Nanobody substitutions against a calponin-homology domain

The starting design was a 122-residue nanobody (VHH), modelled with all three CDR loops against a largely helical face of the calponin-homology domain of Xenopus laevis LIM and calponin homology domains-containing protein 1. Every structure and effect on binding described here was computed by prediction, and none was measured.

Target sequence: DTACMEAQKWIEQVTGKSFGDRDFRTGLENGILLCELLNAIKPGLVKKINRLPTPIAGLDNITLFLRGCKELGLKESQLFDPGDLQDTANRTTGRTSDCNRKLRNVLVTVYWLGKAAN

Starting nanobody: EVQLVESGGGVVQPGRSLRLSCAASGFDFEFYLMHWVRQAPGKGLEWIGNILDEEAIDYNPSLKSLVTISRDDSTNTLYLQMNSLRAEDTAIYYCARAHLFSFGSIDAFDSWGKGTLVTVSS

The two are predicted to dock like this:
């Protein structure tokens, strides 16, 4: 298993939701699972998740997620930038489960969120 | 195959410093939380600390003033700098890879090196 697959398994365990056939980036890029992760950790933290299949809805969700992480005590240096998920040019290697640098930033935020929740 | 190989141990005089290395292979090193653990003769395992990146370093509070953990992801190498060594720092020093989302369990280490012996003796 890769680090991204480990993160996916943990997110699925905590939220009770599935990535389905999507990989780490495509499964998180609309921000829905991330917001659901926050709500599984602290119920009610994200009041309304935007489920429209648009890039703006995804950015809204990611923004809500990052704000929720700050509310749970994460520092700016522990947070990924929204472009780390929504930059369509960020795939540069041939490994199907591998993370690139931008996805590593996302993984690090999820790691710190999990550490704060435990 | 995941491999972790520690080096840099040896006999050193009290008060000196020593830098240990752990060469990692067989996995995407830069994405994993890496740990240092030691075992003094006749004692149990003692966690030294871990590192994910330069902003994500945790230390055993009792050792924090004596050690510095660092890593170089370009060479897949984990480091432990130890200062002002004492006889009680004599131990086998191990590097270990953690299962990332196990949070705080030493039993969640899924790969270990063979260790490198540090003997602090005059």
């Amino acid at each position: 298993d890769t680090a991204c697959m480990e993160a996916q398994k943990w997110i699925e365990q905590v939220t009770g939701k599935s990535f389905g056939d999507r990989d780490f980036r495509t499964g998180l890029e609309n921000g829905i699972l991330l917001c659901e992760l926050l709500n599984a950790i602290k119920p009610g933290l994200v009041k309304k998740i935007n489920r429209l299949p648009t890039p703006i809805a995804g950015l809204d969700n990611i923004t809500l997620f990052l704000r929720g992480c700050k509310e749970l005590g994460l520092k700016e240096s522990q947070l990924f930038d929204p472009g780390d998920l929504q930059d369509t040019a960020n795939r540069t290697t041939g490994r199907t489960s591998d993370c690139n640098r931008k996805l590593r930033n996302v993984l690090v935020t999820v790691y710190w969120l999990g550490k704060a929740a435990n | 195959e995941v491999q972790l190989v520690e080096s840099g141990g040896g006999v050193v005089q009290p008060g000196r410093s020593l830098r240990l290395s752990c060469a990692a292979s067989g996995f995407d090193f830069e994405f994993y939380l890496m740990h240092w653990v030691r075992q003094a003769p006749g004692k149990g395992l003692e966690w030294i600390g871990n590192i994910l990146d330069e902003e994500a370093i945790d230390y055993n509070p009792s050792l924090k003033s004596l050690v510095t953990i660092s890593r170089d992801d370009s060479t897949n190498t984990l480091y432990l700098q130890m200062n002002s060594l004492r006889a009680e720092d004599t131990a086998i020093y191990y590097c270990a890879r953690a299962h990332l989302f196990s949070f705080g369990s030493i039993d969640a280490f899924d790969s270990w090196g063979k260790g490198t012996l540090v003997t602090v003796s005059s």

Numbering runs sequentially along each chain, not by an antibody scheme. In CDR1, Phe31 lay against target Ala3 and Arg104, Tyr32 hydrogen-bonded to target Glu6, and Leu33 met target Tyr111. In CDR2, Leu52 covered target Val108 and Tyr111, while Asp53 and Asp58 formed salt bridges with target Arg104 and Lys115, respectively. In CDR3, the Leu100 backbone bonded to target Glu6, and Phe101 and Phe103 spread over the surface around target Trp10 and Tyr111. Each step modified the best nanobody so far, called the reference.

1. Ala56Gly/Ala98Arg/His99Ser came out ahead of the starting design in the prediction and became the reference. Gly56 only grazed target Trp112, where alanine had rested. Position 98 still had no stable partner, and position 99 remained marginal to target Glu6. Binder Leu100 shifted from target Ala3 to Leu107, and binder Asp53 lost its salt bridge. These contacts did not explain the gain.

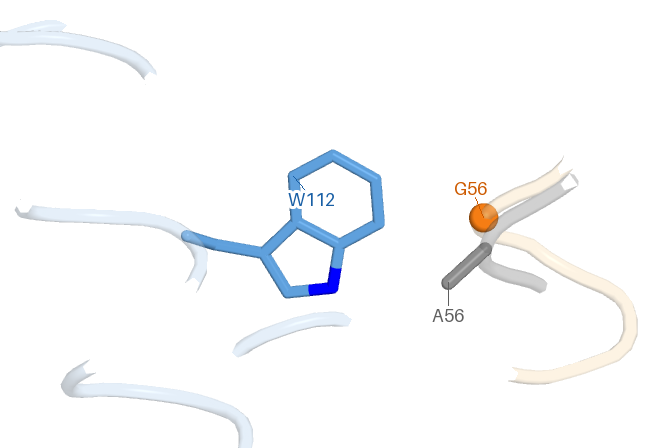
Ala56Gly beside target Trp112, with the old side chain in gray, the new in orange and the target in blue. Only one of the repeated predictions is pictured each time, with dashes for its possible hydrogen bonds; some don't hold up in repeat predictions, and the text doesn't count them.

2. Leu52Glu/Asp53Ile/Phe103Pro was predicted to be severely damaging. The variant could not be placed reliably. A charge replaced the leucine over target Val108 and Tyr111, and proline replaced the ring beside target Trp10 and Gly114, so lost nonpolar contact was a plausible cause.

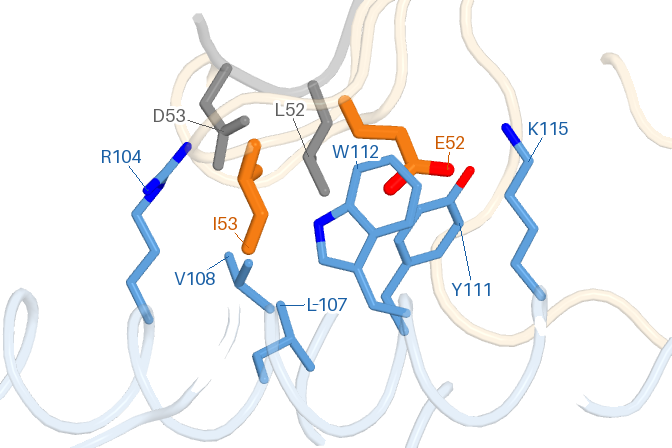
Leu52Glu/Asp53Ile laid onto the earlier design's pose, near target Arg104, Val108 and Tyr111.

3. Tyr32Phe/Glu55Asp/Leu100Val fell far behind in the prediction, and no dependable complex emerged. Although conservative, the substitutions removed the hydroxyl of a tyrosine bonded to target Glu6, shortened an acid bonded to target Ser77, and trimmed a leucine touching target Leu107 and Tyr111. Any of these could have mattered.

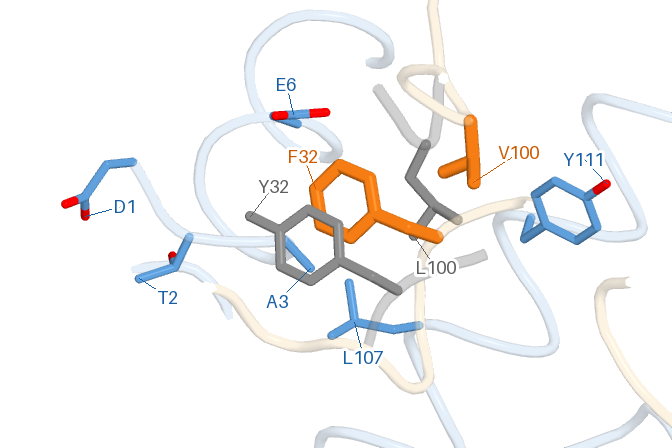
Tyr32Phe/Leu100Val with target Ala3, Glu6, Leu107 and Tyr111.

4. Leu52Val/Gly56Ser/Phe103Gln was expected to hurt greatly. The binding geometry became uncertain. Valine may have reached target Val108 and Tyr111 less well, and polar glutamine was probably a poor substitute for the broad ring of binder Phe103.

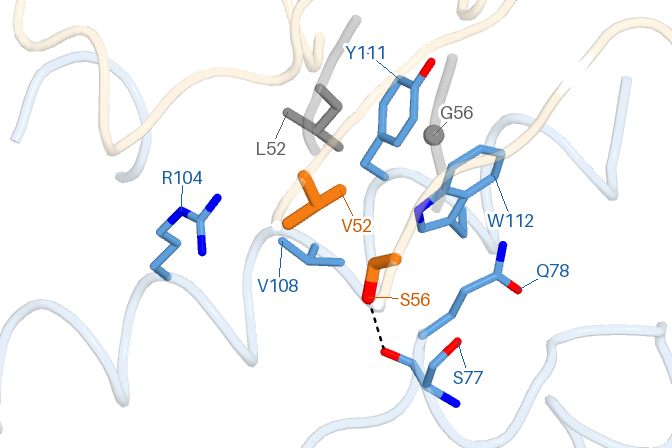
Leu52Val/Gly56Ser near target Val108, Tyr111 and Trp112.

5. Asp28Glu/Leu33Asp was predicted to be advantageous and was carried forward. The longer Glu28 reached the backbone of target Ala3, whereas aspartate had made no lasting contact. Asp33 exchanged nonpolar contact with target Tyr111 for a hydrogen bond. Either new bond could have contributed.

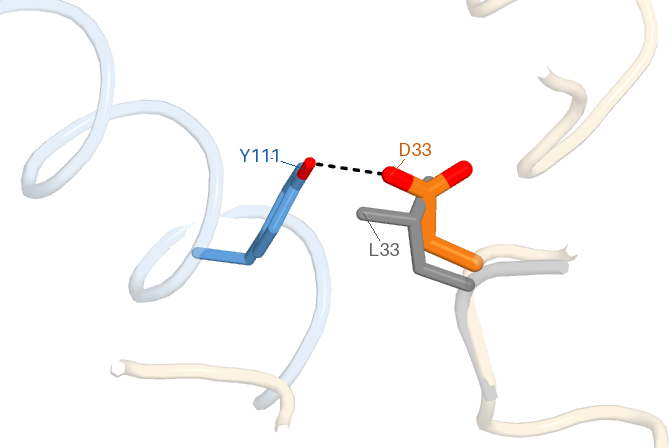
Leu33Asp beside target Tyr111.

6. Asp53Ile/Gly104Pro came out far behind the new reference in the prediction. Ile53 settled against target Val108, which aspartate had only brushed, and binder Pro104 came just within reach of target Asn118. The contacts did not explain the loss, though proline may have restricted a CDR3 conformation that glycine allowed.

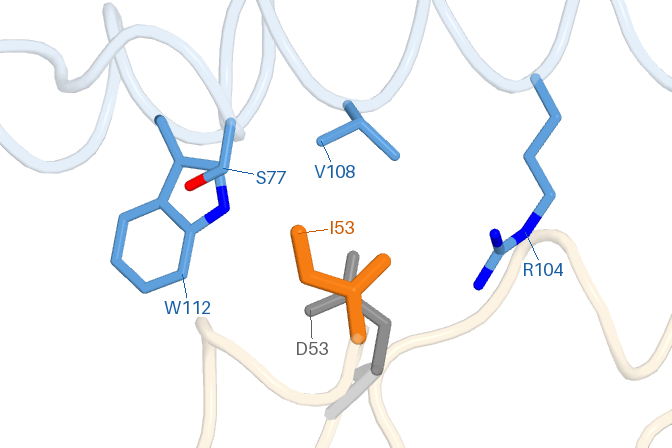
Asp53Ile with target Ser77, Arg104, Val108 and Trp112.

7. Phe31Gln/Tyr32Leu/Phe103Gln was predicted to be highly damaging, leaving no trustworthy pose. It removed aromatic rings from both ends of the interface: those in CDR1 around target Ala3, and one in CDR3 by target Gly114. Their separate effects could not be resolved.

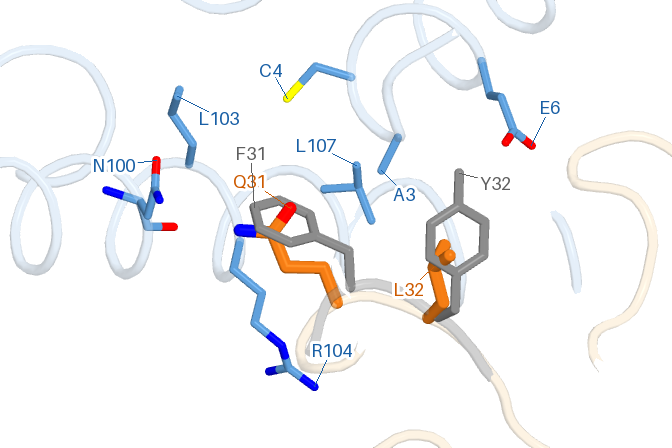
Phe31Gln/Tyr32Leu laid onto the earlier design's pose, near target Ala3, Glu6, Arg104 and Leu107.

8. Phe31Leu/Leu52Phe/Glu54Asp was expected to hurt. Leu31 kept the same partners, and position 54 stayed off the target. Phe52 retained contact with target Val108, Tyr111 and Trp112 but lost the backbone hydrogen bond to target Arg104. That loss, or the smaller side chain at 31, may have been responsible.

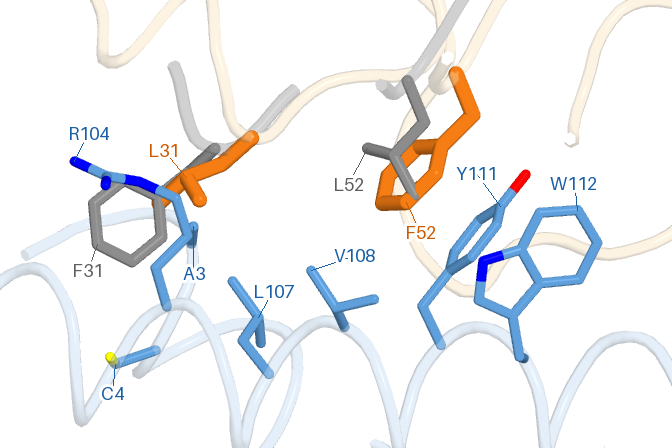
Phe31Leu/Leu52Phe with target Ala3, Arg104, Val108, Tyr111 and Trp112.

9. Glu54Asp/Phe109Ile trailed the reference by a wide margin in the prediction. Neither position held a stable target contact before or after. Nevertheless, binder Glu30 and Leu52 lost their backbone bonds to target Arg104, with Glu30 forming a salt bridge instead, and binder Asp33 lost its bond to target Tyr111. An indirect effect seemed likely, perhaps because binder Phe109 supported the loops.

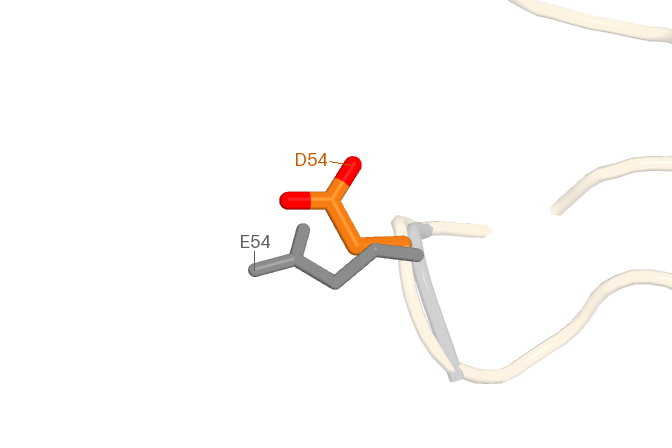
Glu54Asp with the old binder laid onto the new pose and no target residue close enough to draw.

10. Leu52Phe/Asp53Ile/Glu54Asp was expected to help and became the reference. Phe52 now lay against target Trp112 and Lys115, Ile53 took over leucine's former patch of target Val108, Tyr111 and Trp112, and Asp54 reached target Trp112. Binder Asp33 replaced Asp58 as the salt-bridge partner of target Lys115, while binder Glu30 traded its backbone bond to target Arg104 for a salt bridge. Each substitution had appeared in a losing variant, suggesting that the benefit depended on CDR2 rearranging as a unit.

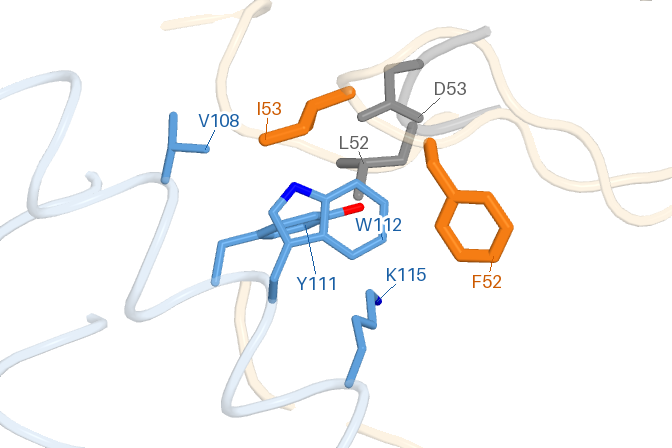
Leu52Phe/Asp53Ile with the old binder laid onto the new pose, beside target Val108, Tyr111, Trp112 and Lys115.

11. Phe31Asp/Asp33Lys/Asp54Ser was predicted to be very damaging. Asp31 gained a salt bridge to target Arg104, and position 54 moved from target Trp112 to Val108. Lys33 still bonded to target Tyr111, but put a positive charge beside target Lys115. Turning that attraction into repulsion, along with losing the ring at 31, probably outweighed the new bridge.

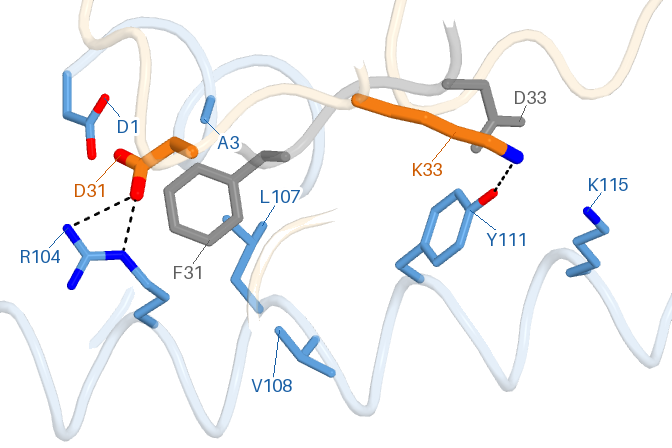
Phe31Asp/Asp33Lys with target Arg104, Tyr111 and Lys115.

12. Tyr32His/Phe101Trp/Phe103Tyr finished far behind in the prediction. The enlarged CDR3 rings kept most of their partners, and Trp101 added a bond to the backbone of target Val110. However, His32 lost tyrosine's hold on target Glu6, and binder Leu100 lost its backbone bond to the same residue. Weaker anchoring there was a possible cause.

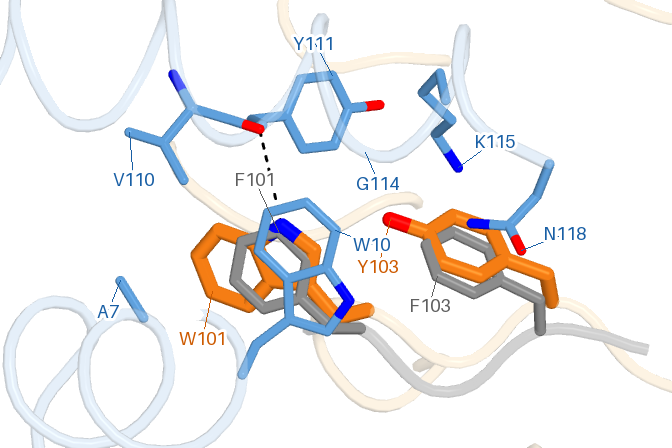
Phe101Trp/Phe103Tyr among target Trp10, Val110, Tyr111, Gly114 and Asn118.

13. Glu30Asp/Leu100Val was expected to hurt badly. Asp30 preserved the salt bridge to target Arg104. Val100 kept its contacts with target Glu6 but no longer reached target Ala3 or Tyr111, suggesting that leucine's length mattered as well as its backbone bond.

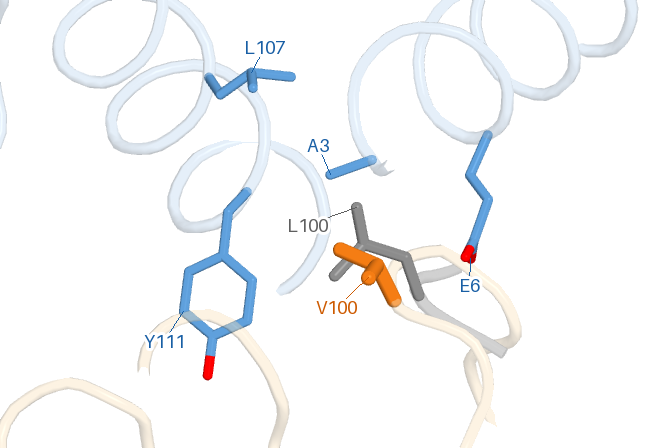
Leu100Val with target Ala3, Glu6, Leu107 and Tyr111.

14. Glu28Trp/Phe103Thr came out behind in the prediction. Trp28 gave up the bond to target Ala3 and lay against target Asp1 and Leu107. Thr103 kept none of phenylalanine's contacts with target Gly114, Lys115 and Asn118, and binder Asp110 drew close to the like-charged target Glu6. The new contacts, including a salt bridge from binder Arg97 to that glutamate, apparently did not compensate.

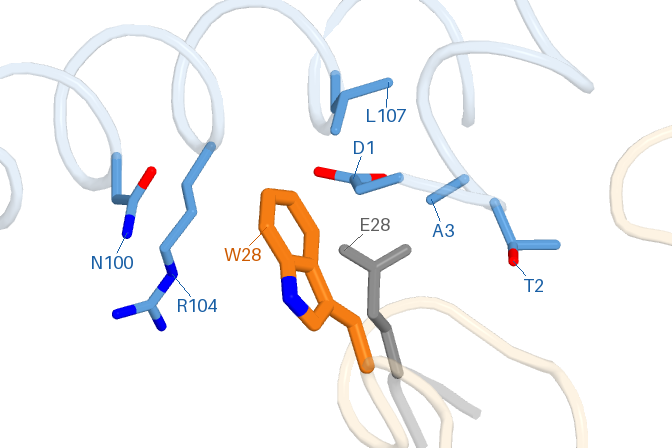
Glu28Trp near target Asp1, Ala3 and Leu107.

15. Glu28Tyr/Leu100Trp/Phe101Lys was predicted to do severe damage. No reliable arrangement was found. Lysine would bring a charge into the largely nonpolar site formed by target Ala7, Trp10, Val110 and Tyr111, and tryptophan at binder position 100 may have added crowding.

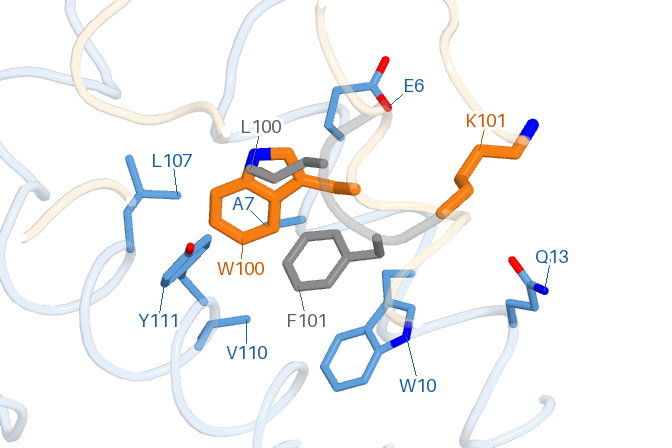
Leu100Trp/Phe101Lys with target Glu6, Ala7, Trp10, Val110 and Tyr111.

16. Glu30Ala/Phe31Ile dropped far behind in the prediction. Ala30 could not form the salt bridge to target Arg104; binder Glu28 took it over and lost its own bond to target Ala3. Ile31 no longer touched target Ala3 or Leu107. CDR1 thus appeared to lose both polar and nonpolar support.

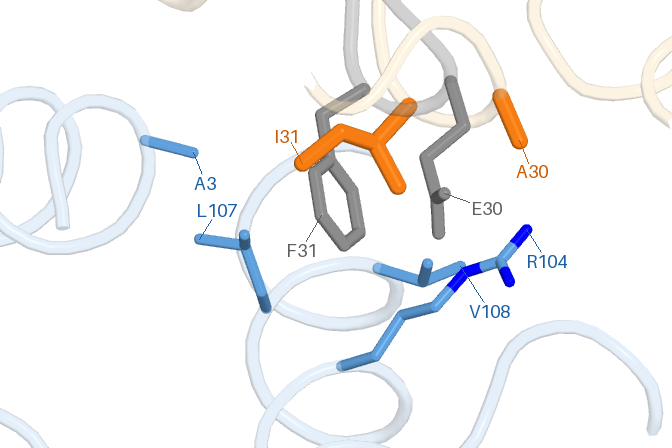
Glu30Ala/Phe31Ile beside target Ala3, Arg104, Leu107 and Val108.

17. Leu100Met/Phe101Trp was expected to hurt severely. Met100 retained only target Tyr111, losing target Ala3 and the backbone bond to target Glu6, while Trp101 lost target Gly114. That bond disappeared in both Trp101 variants, so the larger ring may have displaced its neighbour, although it was never tested alone.

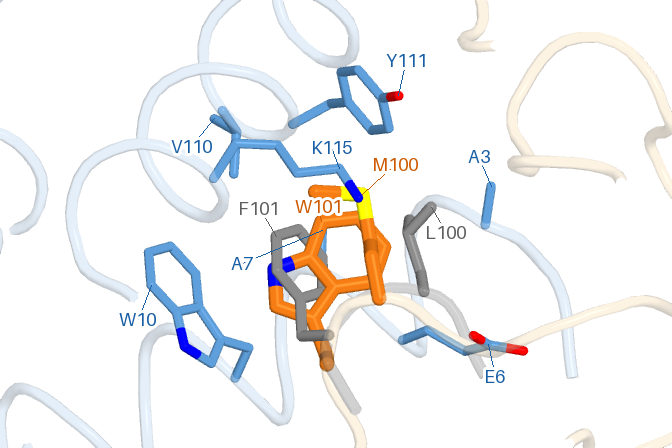
Leu100Met/Phe101Trp with target Ala3, Glu6, Trp10 and Tyr111.

18. Phe52Tyr/Ile57Thr was predicted to be advantageous and was kept. Tyr52 lay against target Trp112 and Lys115 as phenylalanine had, and position 57 remained without a stable partner. Both substitutions added polarity, which may suit partly exposed sites, but the contacts did not account for the gain.

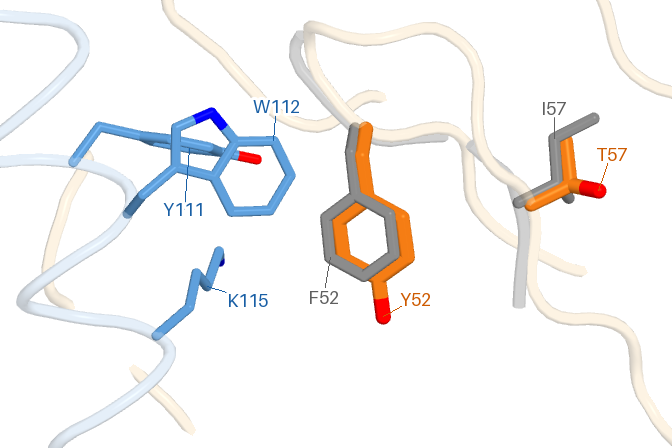
Phe52Tyr/Ile57Thr with target Tyr111, Trp112 and Lys115.

The step 18 design was the best overall, far ahead of the start in the prediction and with a confidently modelled interface. It carried Asp28Glu/Leu33Asp/Leu52Tyr/Asp53Ile/Glu54Asp/Ala56Gly/Ile57Thr/Ala98Arg/His99Ser.

Final nanobody: EVQLVESGGGVVQPGRSLRLSCAASGFEFEFYDMHWVRQAPGKGLEWIGNIYIDEGTDYNPSLKSLVTISRDDSTNTLYLQMNSLRAEDTAIYYCARRSLFSFGSIDAFDSWGKGTLVTVSS

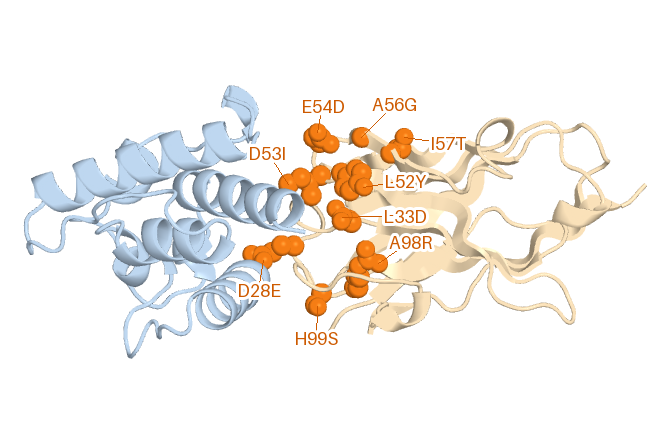
The final complex, with the target pale blue, the binder pale orange and side chains that differ from the start as orange spheres.

For this target, the predictions favored a nonpolar CDR3 core: Leu100 spanning target Ala3, Glu6 and Tyr111, Phe101 beside target Trp10 and Val110, and Phe103 over target Gly114 and Asn118. In CDR1 they favored the rings of Phe31 and Tyr32, the latter bonded to target Glu6, together with well-placed acids: Glu28 at the backbone of target Ala3, Glu30 at target Arg104, and Asp33 at target Tyr111 and Lys115. In CDR2 they favored an aromatic residue at 52 combined with Ile53 and Asp54, gathered around target Trp112.

The predictions disfavored variants with lysine at binder position 33 or 101, without the rings at 31, 32 or 103, or with replacements for Leu100 or Phe101, even similar ones. Changes at binder Gly104 and Phe109 also accompanied large losses despite little direct contact. Because every step combined substitutions, these preferences are firmer for the combinations than for any single residue.